# Antibody Fv design against a Lachnospiraceae nucleotidyltransferase domain

The target is a nucleotidyltransferase domain-containing protein from Lachnospiraceae, possibly one domain of a longer chain. The site spans acidic strands and the neighboring helices and loops.

Target sequence: MTSDEYFDAVKALLKQYDVKRAVLFGSRAKGTATPHSDFDIAVSGVEDIDGLRDAIYDIPSLFSTDIVDLDRPLSQNLREDIEQYGIQI

Starting Fv: VH: EVQLVESGGGVVQPGGSLRLSCAASGFNFEYFPMSWIRQAPGKGLEWVSGISHDGSTIYYRDSVKGRFTISRDNSRKTLYLQMNSLRAEDTAVYYCARAKGKSGIGSALDYWGQGTTVTVSS VL: DIVMTQTPLSLPVTPGEPASISCRSNQDLLNEDGNYLLEWYLQKPGQSPRLLIYKADWQASGVPDRFSGSGAGTDFTLRISRVEAEDVGVYYCMQSLELPLTFGQGTKVDIK

Predicted complex (target, then binder):
Amino acid sequence: MTSDEYFDAVKALLKQYDVKRAVLFGSRAKGTATPHSDFDIAVSGVEDIDGLRDAIYDIPSLFSTDIVDLDRPLSQNLREDIEQYGIQI
Amino acid sequence: EVQLVESGGGVVQPGGSLRLSCAASGFNFEYFPMSWIRQAPGKGLEWVSGISHDGSTIYYRDSVKGRFTISRDNSRKTLYLQMNSLRAEDTAVYYCARAKGKSGIGSALDYWGQGTTVTVSS
Amino acid sequence: DIVMTQTPLSLPVTPGEPASISCRSNQDLLNEDGNYLLEWYLQKPGQSPRLLIYKADWQASGVPDRFSGSGAGTDFTLRISRVEAEDVGVYYCMQSLELPLTFGQGTKVDIK
Repeated sequence: MTSDEYFDAVKALLKQYDVKRAVLFGSRAKGTATPHSDFDIAVSGVEDIDGLRDAIYDIPSLFSTDIVDLDRPLSQNLREDIEQYGIQI
Repeated sequence: EVQLVESGGGVVQPGGSLRLSCAASGFNFEYFPMSWIRQAPGKGLEWVSGISHDGSTIYYRDSVKGRFTISRDNSRKTLYLQMNSLRAEDTAVYYCARAKGKSGIGSALDYWGQGTTVTVSS
Repeated sequence: DIVMTQTPLSLPVTPGEPASISCRSNQDLLNEDGNYLLEWYLQKPGQSPRLLIYKADWQASGVPDRFSGSGAGTDFTLRISRVEAEDVGVYYCMQSLELPLTFGQGTKVDIK
């Protein structure tokens, strides 16, 4: 599975879980990613965020995604990364 | 739901052997590195060994190297720890745990089993 | 091996008050992606450990908001903003930068 195919699968799950807003951040948003870098995605408006996390981790791939909940308090470091480099998806 | 269930613990004399198993369910086991961690009675946590998703990369803490063998069977979704030449200081609860990062071995441990008890006693 | 040192080793608490635990490493935990590879776990009495925080300040799945992590370099802190009775147990920091993975000695949090 290519990183583009994986990312398409992640976006399909975001839609399935009715995510209201999603922002790609981290190395893939900064343009510093390696071919196997994780995906970092901030989300809001998700009723079952833990179900979303589990479904994403079950994608049959070596790629992985970390999900940050924008509806909960964020560390200053995470907030700044999302604001400075985030790409709405 | 992610579940990890360890088995194979017991009481054994010094110099003896045991084989621990960790049955995984609720996730695609074959994409995740796995670890064994132990905790001696009344003591802290100690990482023992880890194995990459396909078994191609393995690491042991020095105190068990040459005595313990980690392995996995991805078709059976099971992690193993063969423990040979057991010593009193190996007495502990042994946990299996899933690595959050899928590449390599070393990362945060996001799901842990309930543990299985190994007692090495004369 | 990277050595992790926790302070205090024992922390009596009163429900409703804040609590903090320190973890210090003997080398910088920064990785090539700019993350500090430091984790926090809670082991409640009679239970296996549970991941609370990873990458120093990322909250793990299902963890209450009262738990937060901070720090950089070699010095890290876990904070509980308002301690609840269910928060008793032993807290461990762990570094995940290098193998072997290594834990701090643990901090036992208990009600006064």

Nothing here is measured: all structures and outcomes are computed predictions. Binder residues carry HC (heavy chain) or LC (light chain), and unlabelled residues belong to the target. Numbering is sequential along each chain.

At the start, the HC loops cover the stretch from Tyr57 to Ser64. HC Lys100, LC Tyr54 and LC Lys55 converge on Asp66, while CDR-L2 and nearby framework reach Phe25, Asp50 and Arg72.

1. With HC Asn28 to Tyr and LC Tyr54 to Asn, the mutant comes out behind the starting design in the prediction. HC Tyr28 rests against Asp58 without the asparagine's hydrogen bonds, and LC Asn54 hardly reaches Asp66, which the tyrosine both covers and hydrogen-bonds. Either loss could be responsible, and the start remains the current lead.

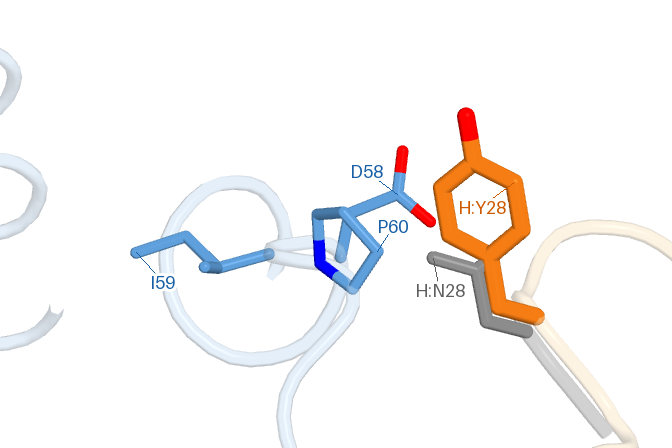
HC Asn28 to Tyr near Asp58, Ile59 and Pro60, with the old side chain gray, the new one orange and target residues blue. These views use one predicted model apiece and draw its polar contacts as dashes; only those that persist from model to model count as bonds in the text.

2. HC Gly101 to Ser with HC Ala108 to Pro is strongly favored by the calculation. The serine hydrogen-bonds to Asp38, where glycine has no lasting contact, and LC Asp33 gains a bond to Ser27. The proline stays off the target but may stiffen CDR-H3. Both swaps enter the current lead, their contributions unresolved.

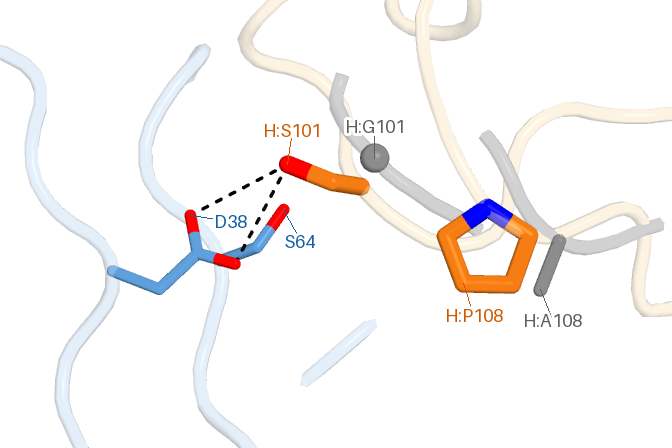
HC Gly101 to Ser and HC Ala108 to Pro, with Asp38 and Ser64.

3. On swapping HC Lys100 to His, HC Ser101 to Arg and HC Lys102 to Arg, the modelled interface deteriorates sharply. Histidine replaces the Asp66 salt bridge with a hydrogen bond, and HC Arg101 only grazes Asp38. HC Arg102 keeps the lysine's hydrogen bonds, so the other swaps seem likelier causes.

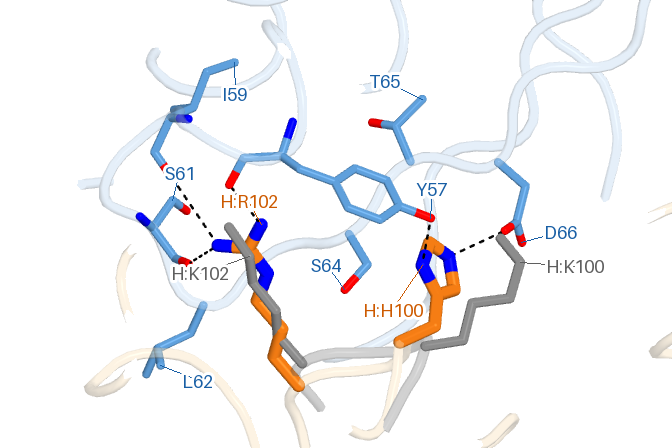
HC Lys102 to Arg and HC Lys100 to His, near Tyr57, Ser61 and Asp66.

4. The mutant carrying HC Ser103 to Lys and LC Gln59 to Tyr is expected to be a weaker binder. The lysine reaches the His36 backbone, but the tyrosine lies against Arg72 without glutamine's hydrogen bond. Although LC Pro64 picks up a backbone bond to Arg72, bonds to Asp38, Ser64 and Ser27 disappear elsewhere, probably outweighing the gains.

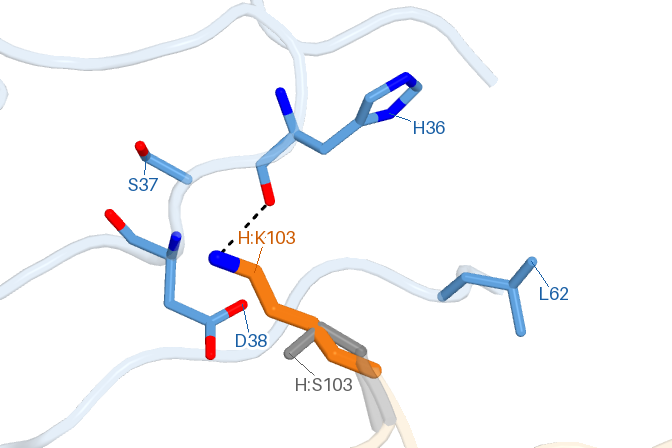
HC Ser103 to Lys beside His36 and Asp38.

5. HC Lys100 to Ala with LC Gln59 to Trp falls far behind in the prediction. Alanine cannot form the Asp66 salt bridge, and the backbone bond to Tyr57 goes too. Tryptophan trades the Arg72 hydrogen bond for packing. Bonds to Asp38 and Ser27 also vanish, suggesting a wider disturbance.

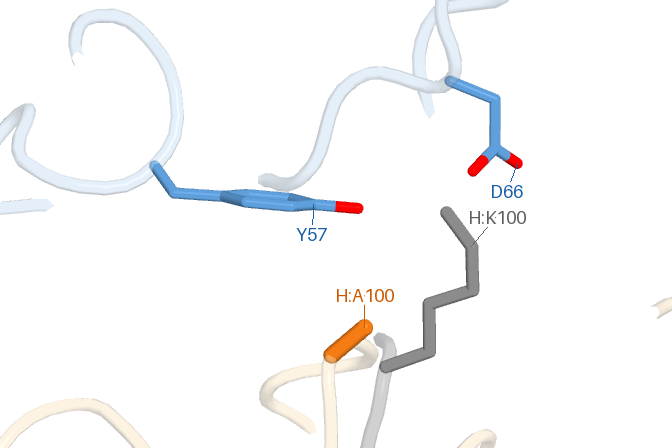
HC Lys100 to Ala, with Tyr57 and Asp66.

6. With HC Thr57 to Glu and LC Trp58 to Tyr, the modelled interface improves. Tyrosine preserves tryptophan's packing against Phe25, Asp66, Val68 and Leu78 and adds a hydrogen bond to Asp40. A polar tip plausibly suits this partly greasy, partly acidic patch. HC Glu57, like the threonine, has no stable target contact, though an indirect effect is possible. Both swaps are kept.

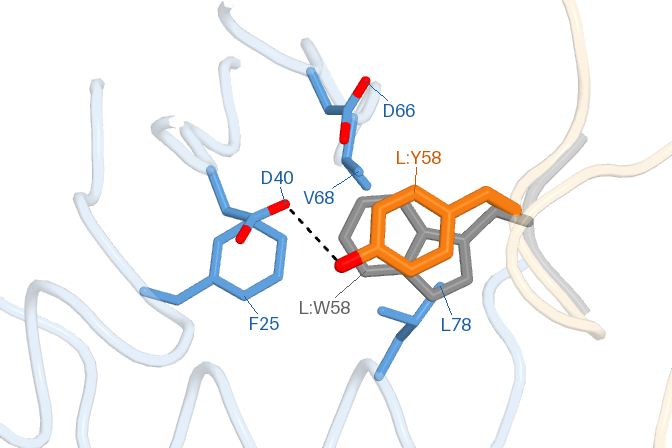
LC Trp58 to Tyr among Phe25, Asp40, Asp66, Val68 and Leu78.

7. HC Ser52 to Asn, HC Gly106 to Arg and LC Tyr58 to Arg together come out ahead in the prediction. LC Arg58 gives up Val68 but still lies against Phe25 and Leu78, and it forms salt bridges with Asp40 and Asp66. This charge pairing may offset a hydrogen bond lost between HC Lys100 and Tyr57. Neither swapped HC position engages the target steadily, before or after. All three swaps join the current lead.

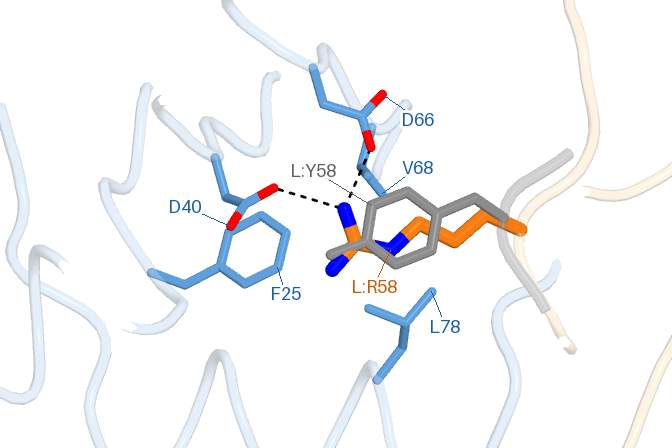
LC Tyr58 to Arg, with Phe25, Asp40, Asp66 and Leu78.

8. The calculation strongly disfavors HC His53 to Ile, HC Lys100 to Tyr and HC Ser101 to Gln. Isoleucine maintains the Leu62 contact, and glutamine the Asp38 hydrogen bond. Tyrosine packs against and hydrogen-bonds to Tyr57 and Asp66 but is uncharged, making the missing salt bridge a plausible cost.

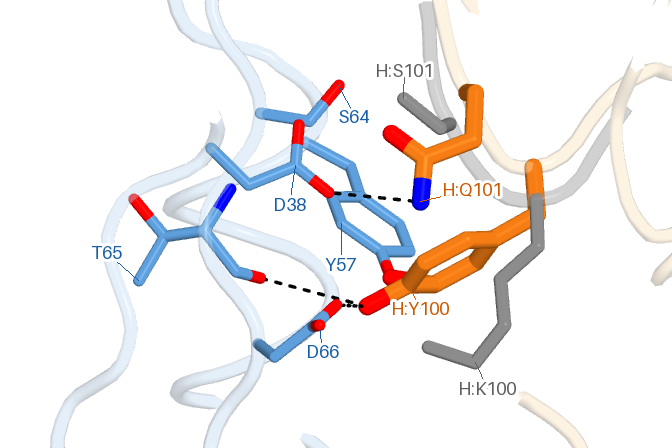
HC Lys100 to Tyr and HC Ser101 to Gln, near Asp38, Tyr57 and Asp66.

9. HC Lys100 to His with HC Ser101 to Lys gives a predicted weaker binder. The positive charge moves one position along the loop but finds no salt bridge there: HC Lys101 merely leans on Asp38, losing serine's hydrogen bond. Histidine again offers Asp66 a hydrogen bond in place of an ion pair.

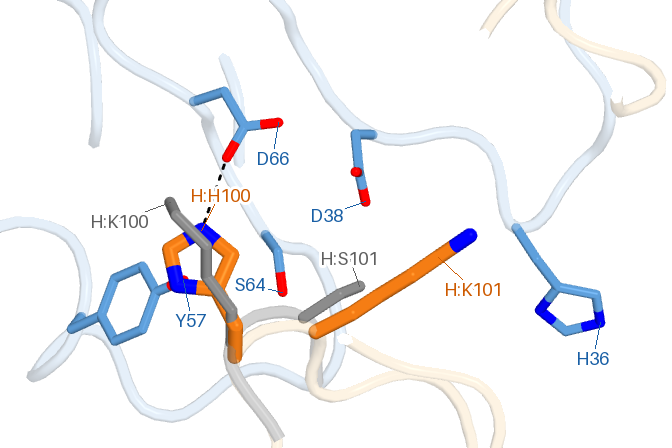
HC Lys100 to His and HC Ser101 to Lys, with Asp38, Tyr57 and Asp66.

10. After swapping HC Lys102 to Arg, HC Ser103 to Arg and LC Glu32 to Asp, the modelled interface deteriorates greatly. HC Arg102 keeps the backbone bonds but loses packing against Tyr57, HC Arg103 bonds to the His36 backbone, and LC Asp32 loses a faint contact with Thr34. HC Ser101 also lets go of Asp38, which may matter, but with gains elsewhere the contacts do not fully explain the drop.

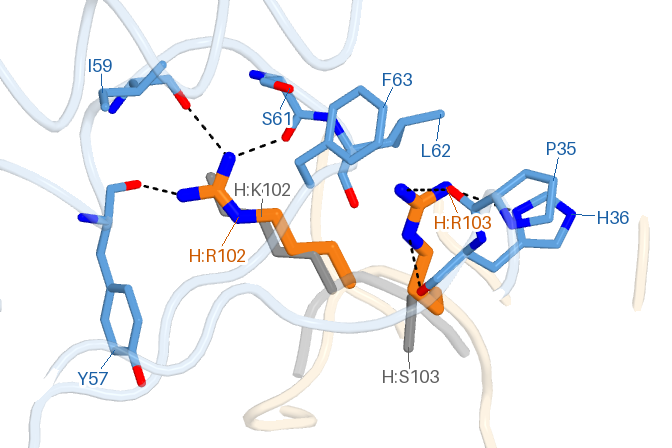
HC Lys102 to Arg and HC Ser103 to Arg, near His36, Tyr57 and Leu62.

11. The mutant with HC Tyr31 to Ile, HC Ser101 to Thr and LC Ser61 to Leu is expected to be a much weaker binder. Isoleucine loses the ring's packing against target Pro60 and Ser61. Threonine, despite its hydroxyl, only brushes Asp38. Leucine sits against Asp50 and Arg53 but cannot supply serine's hydrogen bond to Asp50. Each swap thus removes a specific interaction.

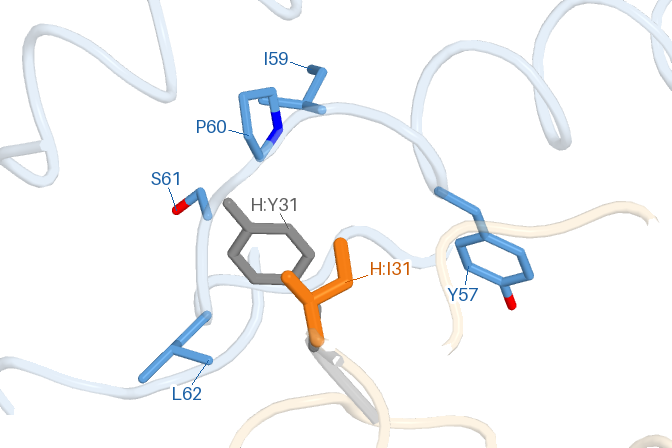
HC Tyr31 to Ile beside target Pro60, Ser61 and Leu62.

12. HC Ser101 to Arg, HC Lys102 to Arg and LC Arg58 to Tyr are jointly disfavored by the calculation. This time HC Arg101 forms a salt bridge with Asp38, and HC Arg102 reproduces the lysine's contacts. Restoring tyrosine removes that position's salt bridges to Asp40 and Asp66, a possible cost consistent with mutant 7.

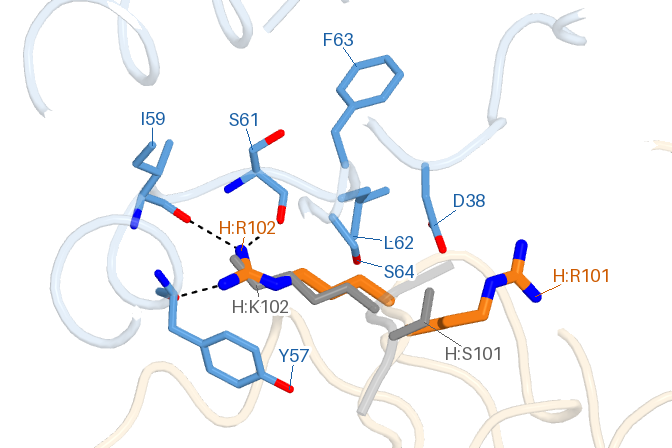
HC Lys102 to Arg and HC Ser101 to Arg, with Asp38, Tyr57 and Ser64.

13. HC Lys102 to Ser with LC Asp57 to His comes out behind in the prediction. Serine finds hydrogen bonds at Leu62, Phe63 and Ser64 but seems too short for the backbone of Tyr57, Ile59 and Ser61, which lysine reaches. Histidine stays against Ser75 without aspartate's hydrogen bond.

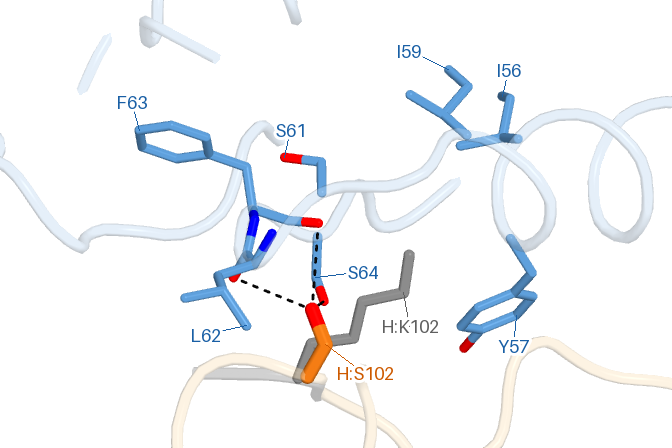
HC Lys102 to Ser, near Tyr57, Leu62, Phe63 and Ser64.

14. The calculation heavily disfavors HC Lys102 to Met, LC Lys55 to Tyr and LC Arg58 to Tyr. The mutant cannot be placed reliably on the target, so its contacts are unknown. The swaps remove the positive charges that serve the backbone around Ile59 and the Asp40 and Asp66 pair, which could leave both chains poorly anchored.

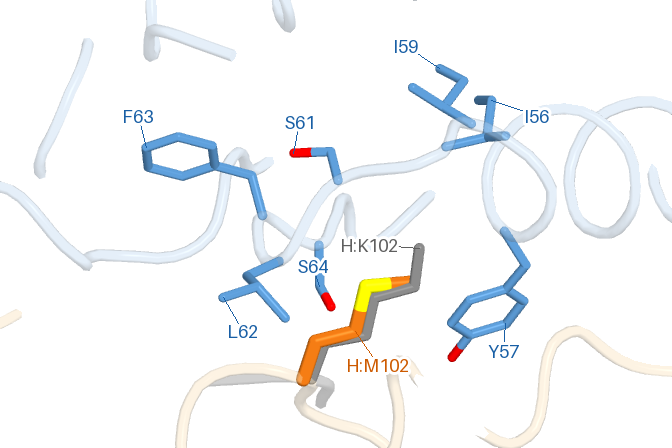
HC Lys102 to Met, overlaid on the current lead's pose, with Tyr57, Ile59 and Ser61.

15. With HC Ser101 to Tyr and HC Lys102 to Ile, the mutant lands far behind in the prediction. Tyrosine bonds to Asp66 instead of Asp38. Isoleucine packs against Leu62 and Phe63 and keeps the main-chain bond to Ser64, but its side chain has no donor for the target backbone. HC Tyr31 also slips off target Ser61.

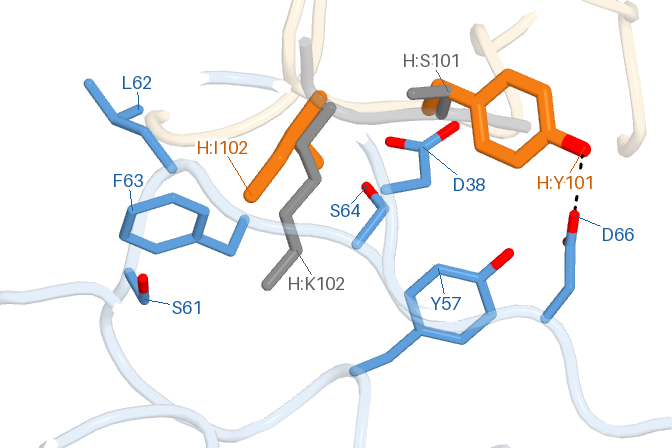
HC Lys102 to Ile and HC Ser101 to Tyr, with Asp38, Leu62, Phe63 and Asp66.

16. A far weaker binder is predicted for HC Ser101 to Thr with HC Lys102 to Tyr. Threonine touches Asp38 but again makes no hydrogen bond. Tyrosine settles against His36, Leu62 and Phe63 and loses all of lysine's hydrogen bonds. Packing appears a poor substitute for these polar contacts.

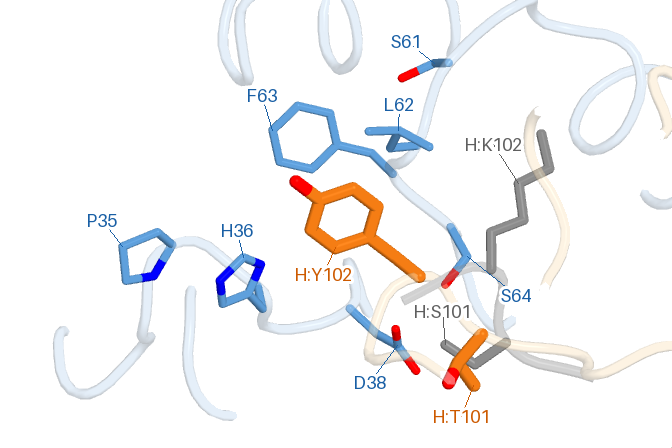
HC Lys102 to Tyr and HC Ser101 to Thr, near His36, Asp38 and Leu62.

17. With HC Lys102 to Asn, HC Asp110 to Ile and LC Tyr54 to Phe, the modelled interface deteriorates severely. Asparagine bonds to the backbone of Ser61 and Phe63 but misses Tyr57, Ile59 and Ser64. Phenylalanine still covers Asp66 but lacks the hydroxyl to bond with it. HC Ile110 skims Tyr57 as the aspartate does, while HC Lys100 loses its backbone bond there.

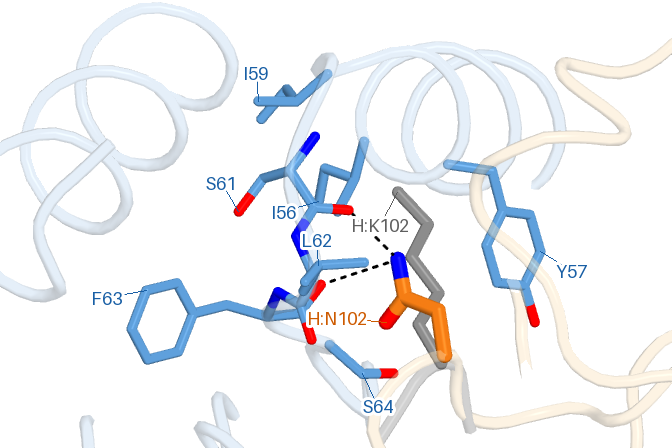
HC Lys102 to Asn, with Tyr57, Ile59, Ser61 and Phe63.

The best design is mutant 7, which comes out far ahead of the start in the prediction and has a confidently modelled interface. It carries HC Ser52 to Asn, HC Thr57 to Glu, HC Gly101 to Ser, HC Gly106 to Arg, HC Ala108 to Pro and LC Trp58 to Arg.

Final Fv: VH: EVQLVESGGGVVQPGGSLRLSCAASGFNFEYFPMSWIRQAPGKGLEWVSGINHDGSEIYYRDSVKGRFTISRDNSRKTLYLQMNSLRAEDTAVYYCARAKSKSGIRSPLDYWGQGTTVTVSS VL: DIVMTQTPLSLPVTPGEPASISCRSNQDLLNEDGNYLLEWYLQKPGQSPRLLIYKADRQASGVPDRFSGSGAGTDFTLRISRVEAEDVGVYYCMQSLELPLTFGQGTKVDIK

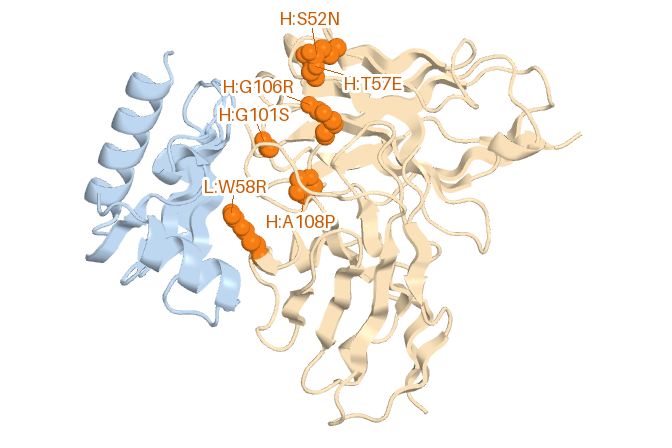
The final complex, with the target pale blue, the binder pale orange and side chains that differ from the start as orange spheres.

Since every mutant combines swaps, preferences at single positions are inferences. The predictions favor positive charge around Asp40 and Asp66, supplied by HC Lys100, LC Lys55 and LC Arg58, whose long side chain also covers Phe25 and Leu78. In CDR-H3 they favor a small hydroxyl, HC Ser101, at Asp38, and a long, slender donor, HC Lys102, at the backbone of Tyr57, Ile59 and Ser61. Around this core, the favored designs keep the HC Tyr31 ring on Pro60, the LC Tyr54 hydroxyl on Asp66, and hydrogen bonds from HC Asn28, LC Asp57, LC Gln59 and LC Ser61. The predictions argue against neutralizing the central charges, enlarging HC Ser101 or HC Ser103, replacing HC Lys102 even with arginine, and trading hydrogen bonds at the rim for bulk.